The target is a winged helix-turn-helix protein from Bacillota.

Target sequence: MHGDFKFNLMRMNLLKLGEKENIKLNNLDGFFEDKGISDVSSKEIKAQLEHLAKENYLSEKSDNEYELTGEGKKELAEVKTAIKKF

Starting nanobody, numbered sequentially rather than by an antibody scheme: QVQLVESGGGLVQPGGRLRLSCAASGFTSFLVRRQWYRQSPGTERELVAAISGFDGSTDYGDSVKGRFTISRDNAKTTVYLEMNSLKPEDTATYYCSAGFFSSQYWGRGTQVTVSS

This is the structural model for those sequences.
């Protein structure tokens, strides 16, 4: 449960960041700590970005840089709406 | 809208087998923890099996361990419960569930009846 919950928190915050700017791995130092998500390793961050790209929610623009896709924007909007219902 | 739909339930003899399926639609990328629960009349729902989307690890209730297997497809949209060596005690409504942060989505359930 904790791992799956943290996984979802990470992915939601990465998609939200993508709404504002391209996601660069080098810019994520302290990003999750600032969101109150502790014990996030660089390996976990890269794995999450790779999952999101495989799922077509992010598009890799260059090594370690990702852009939010139209599918990602739609997914985030649906998740935000669903969270309000809980 | 998230929707979970179970199928594959039915009537089977003791010692038999069934495979349940749970199809998910909606924002499935955040439905990483998938579970099967069951409930008999007059009892509380009990966890049967769970599979993590995080690392693929599985958990089983004590009464089904070794007989049931949870799995999911590579696209993470459909989850299965393979039920072997079925017993009358396995008779219940089986519900699939998907974790969404600290909450859960539920299907409507599918009936499994194990009887001679």
């Amino acid at each position: 449960m904790h791992g799956d919950f943290k996984f979802n928190l990470m992915r939601m915050n990465l998609l939200k960041l993508g709404e504002k700017e391209n996601i660069k791995l080098n810019n994520l130092d302290g990003f999750f700590e600032d969101k109150g998500i502790s014990d996030v390793s660089s390996k976990e961050i890269k794995a999450q970005l790779e999952h999101l790209a495989k799922e077509n929610y992010l598009s890799e623009k260059s090594d370690n840089e990702y852009e939010l896709t139209g599918e990602g924007k739609k997914e985030l909007a649906e998740v935000k709406t669903a969270i309000k219902k809980f | 809208q998230v929707q979970l739909v179970e199928s594959g339930g039915g009537l089977v003899q003791p010692g038999g087998r069934l495979r349940l399926s749970c199809a998910a639609s909606g924002f499935t990328s955040f439905l990483v923890r998938r579970q099967w629960y069951r409930q008999s009349p007059g009892t509380e729902r009990e966890l049967v099996a769970a599979i993590s989307g995080f690392d693929g690890s599985t958990d089983y209730g004590d009464s089904v361990k070794g007989r049931f297997t949870i799995s999911r497809d590579n696209a993470k949209t459909t989850v299965y419960l393979e039920m072997n060596s079925l017993k009358p005690e396995d008779t219940a409504t089986y519900y699939c569930s998907a974790g969404f942060f600290s909450s859960q989505y539920w299907g409507r359930g599918t009936q499994v009846t194990v009887s001679s």

All structures and binding outcomes here are computed predictions, not measurements.

## Design 1: S102T

For the S102T variant, predicted binding is no different from that of the starting design, which remains the baseline. In CDR3, S102 only grazes target F5. Threonine adds a methyl group and packs against that ring, but the extra contact brings no evident gain.

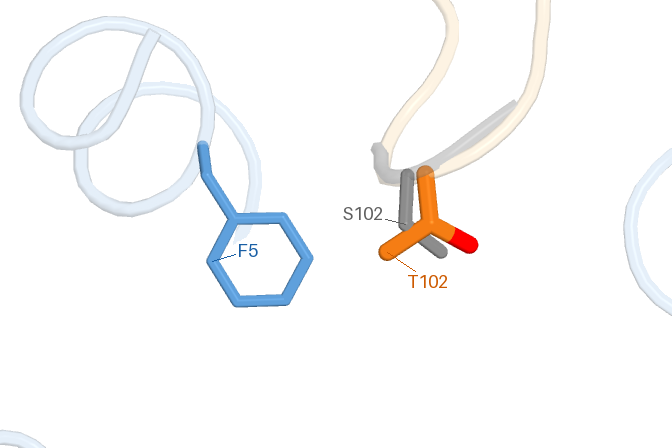
S102T beside target F5, with the old side chain gray, the new one orange and target residues blue. In every panel, a dashed line is a polar contact in that particular model; the discussion ignores those that don't recur across predictions.

## Design 2: S102L

S102L against the baseline is predicted to be about equivalent. Leucine also packs against target F5, and binder R33 gains a salt bridge to target D4. Both suit the local chemistry, yet they do not shift the outcome, and the baseline stays.

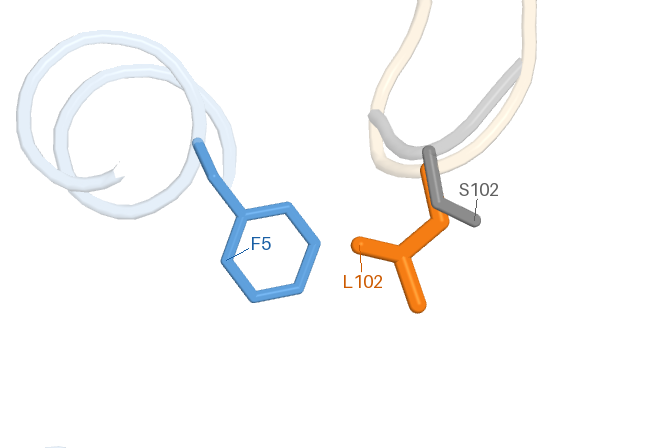
S102L beside target F5.

## Design 3: F30V

With F30V, modelled binding is far weaker than the baseline's. In CDR1, F30 lies against target N8, R11, M12, L15 and V79, and its backbone hydrogen-bonds to N8. The valine variant has no reliable pose, probably because a short side chain cannot fill this largely hydrophobic site between helices.

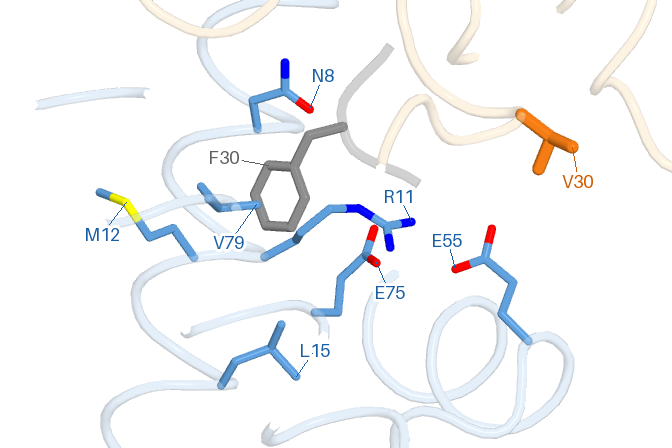
F30V laid onto the baseline pose, with target N8, R11, M12, L15 and V79.

## Design 4: F30W

The F30W variant is predicted to bind better and becomes the baseline. Tryptophan keeps the phenylalanine's contacts and also packs against and hydrogen-bonds to target E75. Binder S29 gives up its hydrogen bonds to E75 and its packing on Y57, while binder F101 reaches target V79. The larger ring likely fills the site better, with an indole NH suited to the acidic rim.

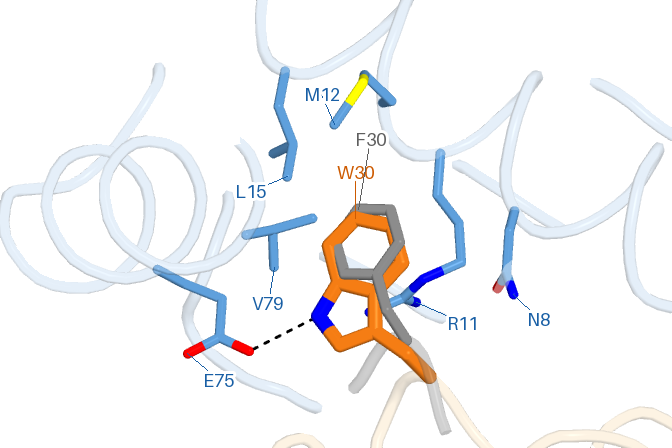
F30W among target N8, R11, M12, L15, E75 and V79.

## Design 5: F100N

Compared with the baseline, F100N is far weaker in the prediction. F100 in CDR3 rests on A82 and I83 of the target's C-terminal helix. With asparagine, no dependable pose emerges, suggesting that a small polar amide is a poor substitute on this nonpolar surface.

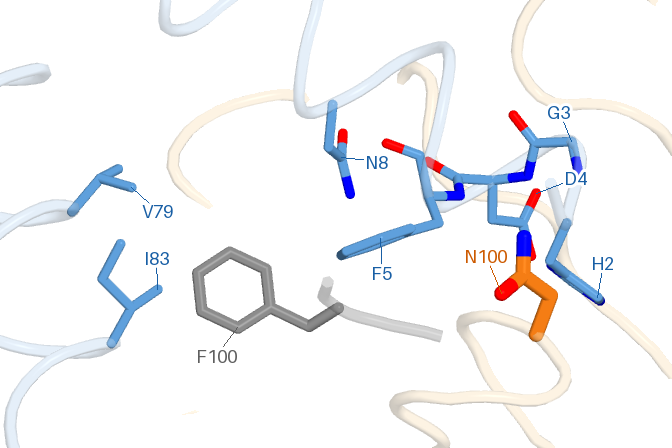
F100N laid onto the baseline pose, near target F5, N8, V79 and I83.

## Design 6: G99P

For G99P, computed binding falls far below the baseline's. G99 in CDR3 only brushes target D4 and N8, and the proline variant cannot be placed with confidence. So little contact is at stake that the cause may be a need for glycine's small size or backbone freedom.

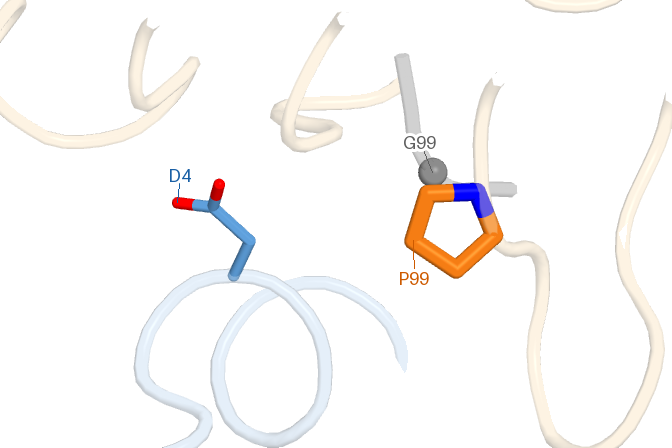
G99P near target D4.

## Design 7: S103M

The S103M variant is expected to bind far worse than the baseline. S103 in CDR3 makes only marginal contact with target F86. Methionine could in principle pack against that ring, but the complex has no convincing pose, and the contacts do not explain why.

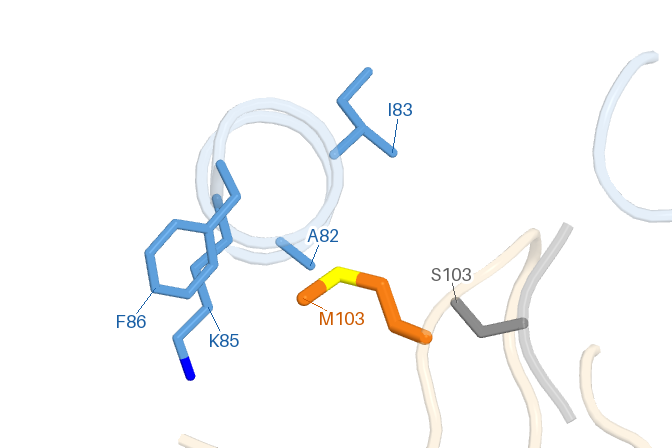
S103M near target A82, I83, K85 and F86.

## Design 8: R33Q

R33Q against the baseline is predicted to be far weaker. R33 in CDR1 packs against target D4. Glutamine is shorter and lacks a positive charge to complement the aspartate, which may contribute to the variant having no reliable pose.

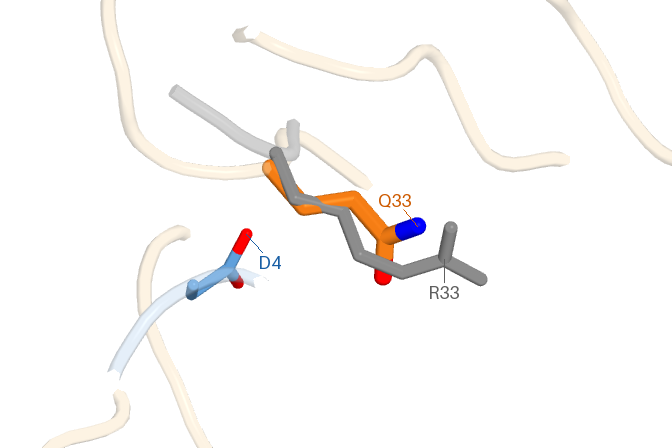
R33Q laid onto the baseline pose, beside target D4.

## Design 9: R33K

With R33K, modelled binding is far weaker than the baseline's. Lysine keeps a positive charge at the position facing target D4, yet the pose is again uncertain. Charge alone seems insufficient, so arginine's reach or its flat guanidinium group may matter.

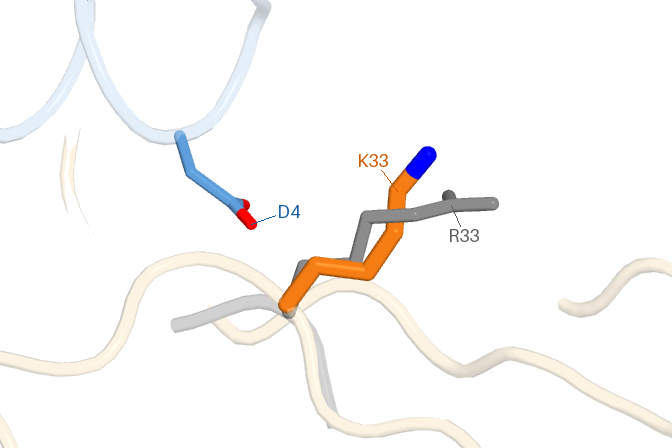
R33K laid onto the baseline pose, beside target D4.

## Design 10: W30F, V32N, R33K

This CDR1 variant, combining W30F, V32N and R33K, is predicted to bind far worse than the baseline. F30 loses tryptophan's contacts with target E75, and binder S29 hydrogen-bonds to that residue again. V32 packs on target F7, whereas N32 turns to D4 and hydrogen-bonds to its backbone. K33 scarcely reaches D4.

Both F30 and K33 have already fared worse than the residues they replace, so the effect of V32N cannot be separated out.

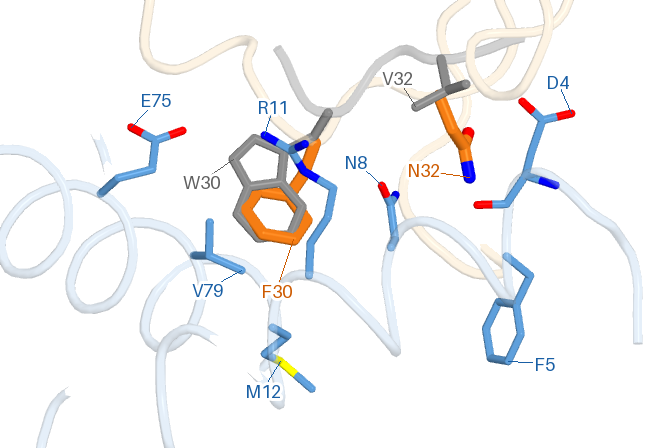
W30F and V32N with target D4, N8, R11, M12, E75 and V79.

## Design 11: S29W

Set against the baseline, S29W is computed to be far weaker. In the baseline, S29 of CDR1 hydrogen-bonds to target R11 and Y57. The tryptophan variant yields no trustworthy pose. It removes the hydroxyl and may crowd a polar spot next to binder W30.

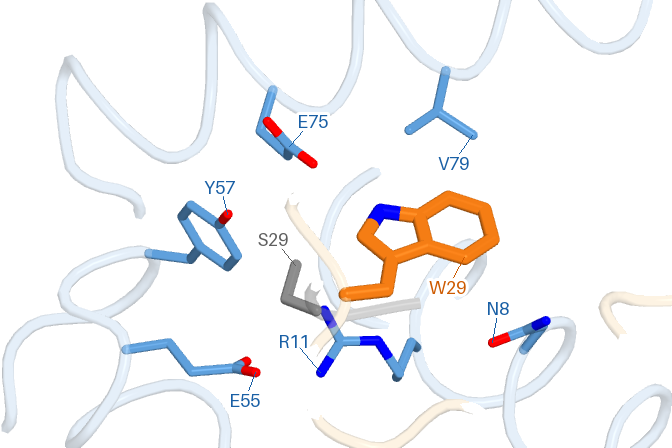
S29W laid onto the baseline pose, near target R11, E55, Y57 and E75.

## Design 12: S103L

For S103L, predicted binding is far weaker than the baseline's. Leucine replaces a serine that just grazes target F86 and, like methionine, leaves the complex without a reliable pose. Adding hydrophobic bulk here is evidently not enough in itself.

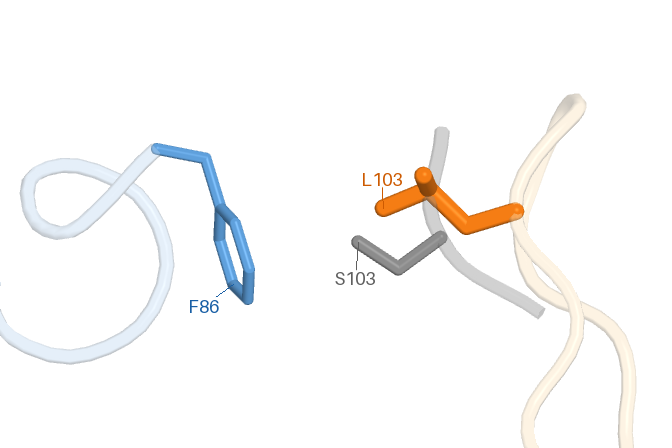
S103L laid onto the baseline pose, beside target F86.

## Design 13: S103W

The S103W variant is modelled to bind better and becomes the baseline. Where serine hardly meets target F86, tryptophan packs against both F86 and I83, although binder R33 loses its packing on target D4. Given the methionine and leucine results, the gain plausibly depends on a broad, flat aromatic ring.

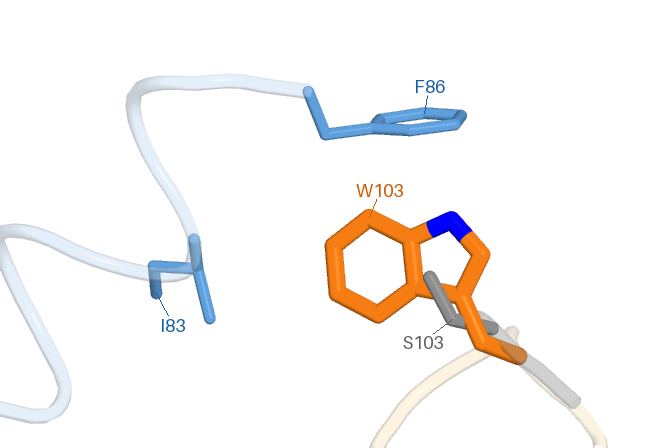
S103W with target I83 and F86.

## Design 14: F27L, R33T, S102L

F27L, R33T and S102L together are predicted to be far weaker than the baseline. Before the mutations, F27 in CDR1 packs on target E78, V79 and A82, while R33 and S102 lightly touch target D4 and F5, respectively. Afterwards there is no dependable pose to inspect. Earlier replacements of R33 make R33T a suspect, but this design does not isolate it.

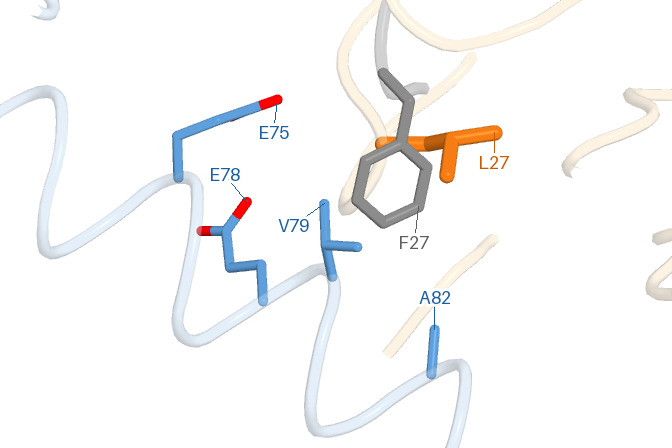
F27L near target E75, E78, V79 and A82.

## Design 15: F27L, F54Y, S102L

With F27L, F54Y and S102L, computed binding is stronger than the baseline's, and all three mutations carry forward. L27 keeps target E78 and V79 but loses A82, and L102 packs on target F5.

In CDR2, F54 lies against target F7, A47, Q48 and H51. Y54 keeps F7 but shifts to G3 and D4, with a backbone hydrogen bond to D4 and a hydrogen bond to E44, a natural partner for its hydroxyl. Binder R33 now packs on and forms a salt bridge with D4, binder S52 hydrogen-bonds to D4, and binder S29 loses its bond to target Y57.

The fuller network around D4 may explain the gain. F54Y is what distinguishes this design from the previous one, along with the retained R33, but no single mutation can take the credit.

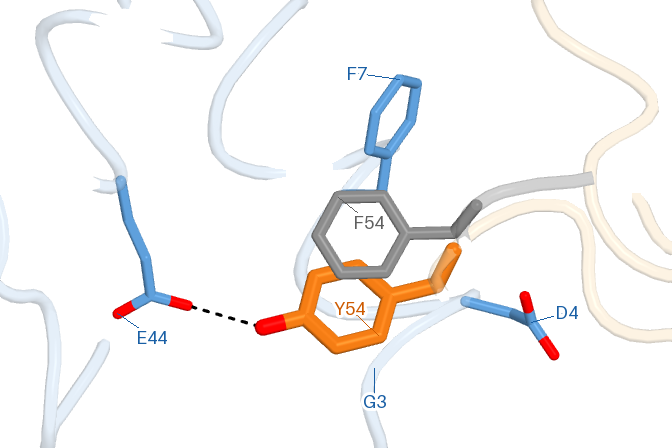
F54Y with target G3, D4, F7 and E44, the old binder laid onto the new pose.

## Design 16: G99T

The G99T variant is predicted to bind far worse than the baseline. G99 has no steady target contact here, yet threonine leaves the pose unresolved. As with proline, the likely problem lies in the shape of CDR3 or the room available within it.

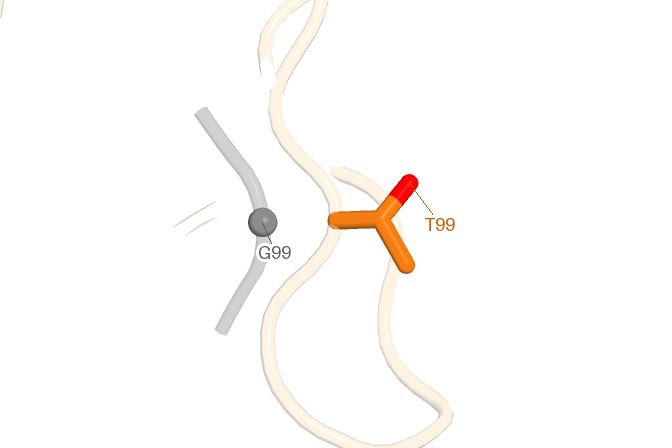
G99T, with no target residue close enough to be drawn.

## Design 17: R33T

R33T against the baseline is far weaker in the model. R33 packs on target D4 and forms a salt bridge that short, neutral threonine cannot make, and the variant has no reliable pose. Replacing arginine is also costly in baselines without that bridge, so it may help organize the binder's loops as well.

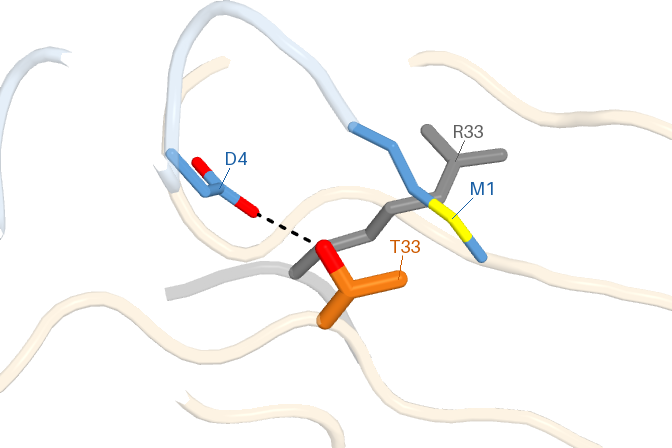
R33T near target M1 and D4.

## Design 18: V32I, G53I, S57R

With V32I, G53I and S57R, expected binding is far weaker than the baseline's. I32 packs on target D4 and F7, just as valine does. In CDR2, position 57 makes no steady contact as either serine or arginine. I53 loses glycine's backbone hydrogen bond to D4, and binder Y54 loses its contacts with target G3 and D4. A branched side chain at 53 may distort the loop, though that mutation is not tested alone.

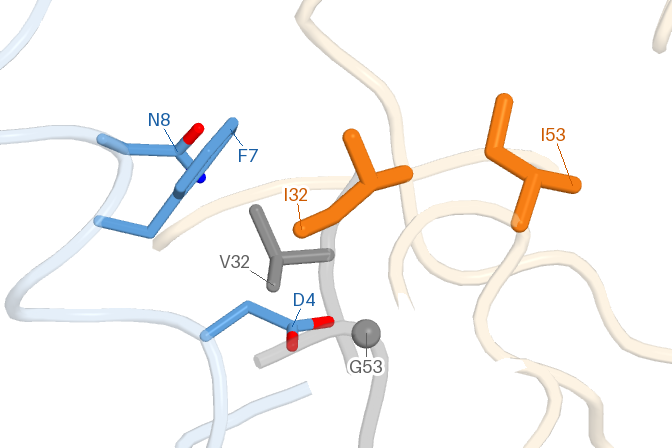
V32I and G53I near target D4, F7 and N8.

## What the target wants

The best design overall is design 15, which carries F27L, F30W, F54Y, S102L and S103W. It has a confidently modelled interface and is predicted to bind far better than the start.

Final sequence: QVQLVESGGGLVQPGGRLRLSCAASGLTSWLVRRQWYRQSPGTERELVAAISGYDGSTDYGDSVKGRFTISRDNAKTTVYLEMNSLKPEDTATYYCSAGFFLWQYWGRGTQVTVSS

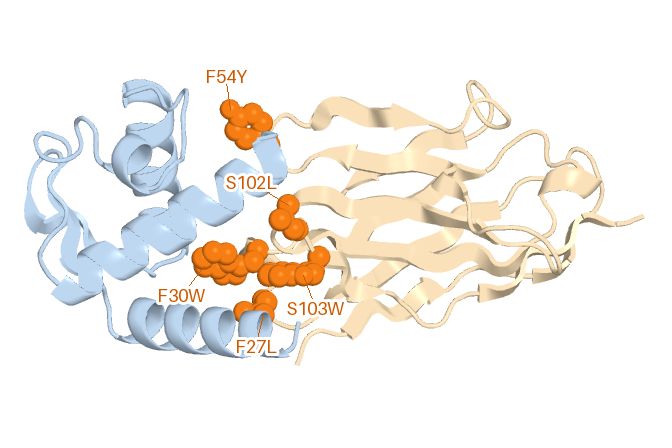
The final complex, with the target pale blue, the binder pale orange and the side chains that differ from the start as orange spheres.

The predictions favor aromatic side chains over the hydrophobic face of the target's N- and C-terminal helices. Tryptophan at binder position 30 covers target M12, L15 and V79 while bonding to E75. F100 and W103 cover target I83 and F86. Binder F101, never varied, spans both helices, from F5, L9 and M12 to V79 and I83. Leucine is accommodated at binder positions 27 and 102, with no separate benefit shown.

The polar anchor appears to be target D4. Here the predictions favor keeping binder R33, for which even lysine does not substitute, along with the hydrogen bonds from S52 and the backbones of G53 and Y54. Y54 also reaches target E44, and a small serine at binder position 29 suits target R11.

The predictions argue against shrinking binder position 30, putting asparagine at 100, tryptophan at 29 or methionine or leucine at 103, and replacing R33 or G99. With less certainty, they also disfavor bulk at position 53.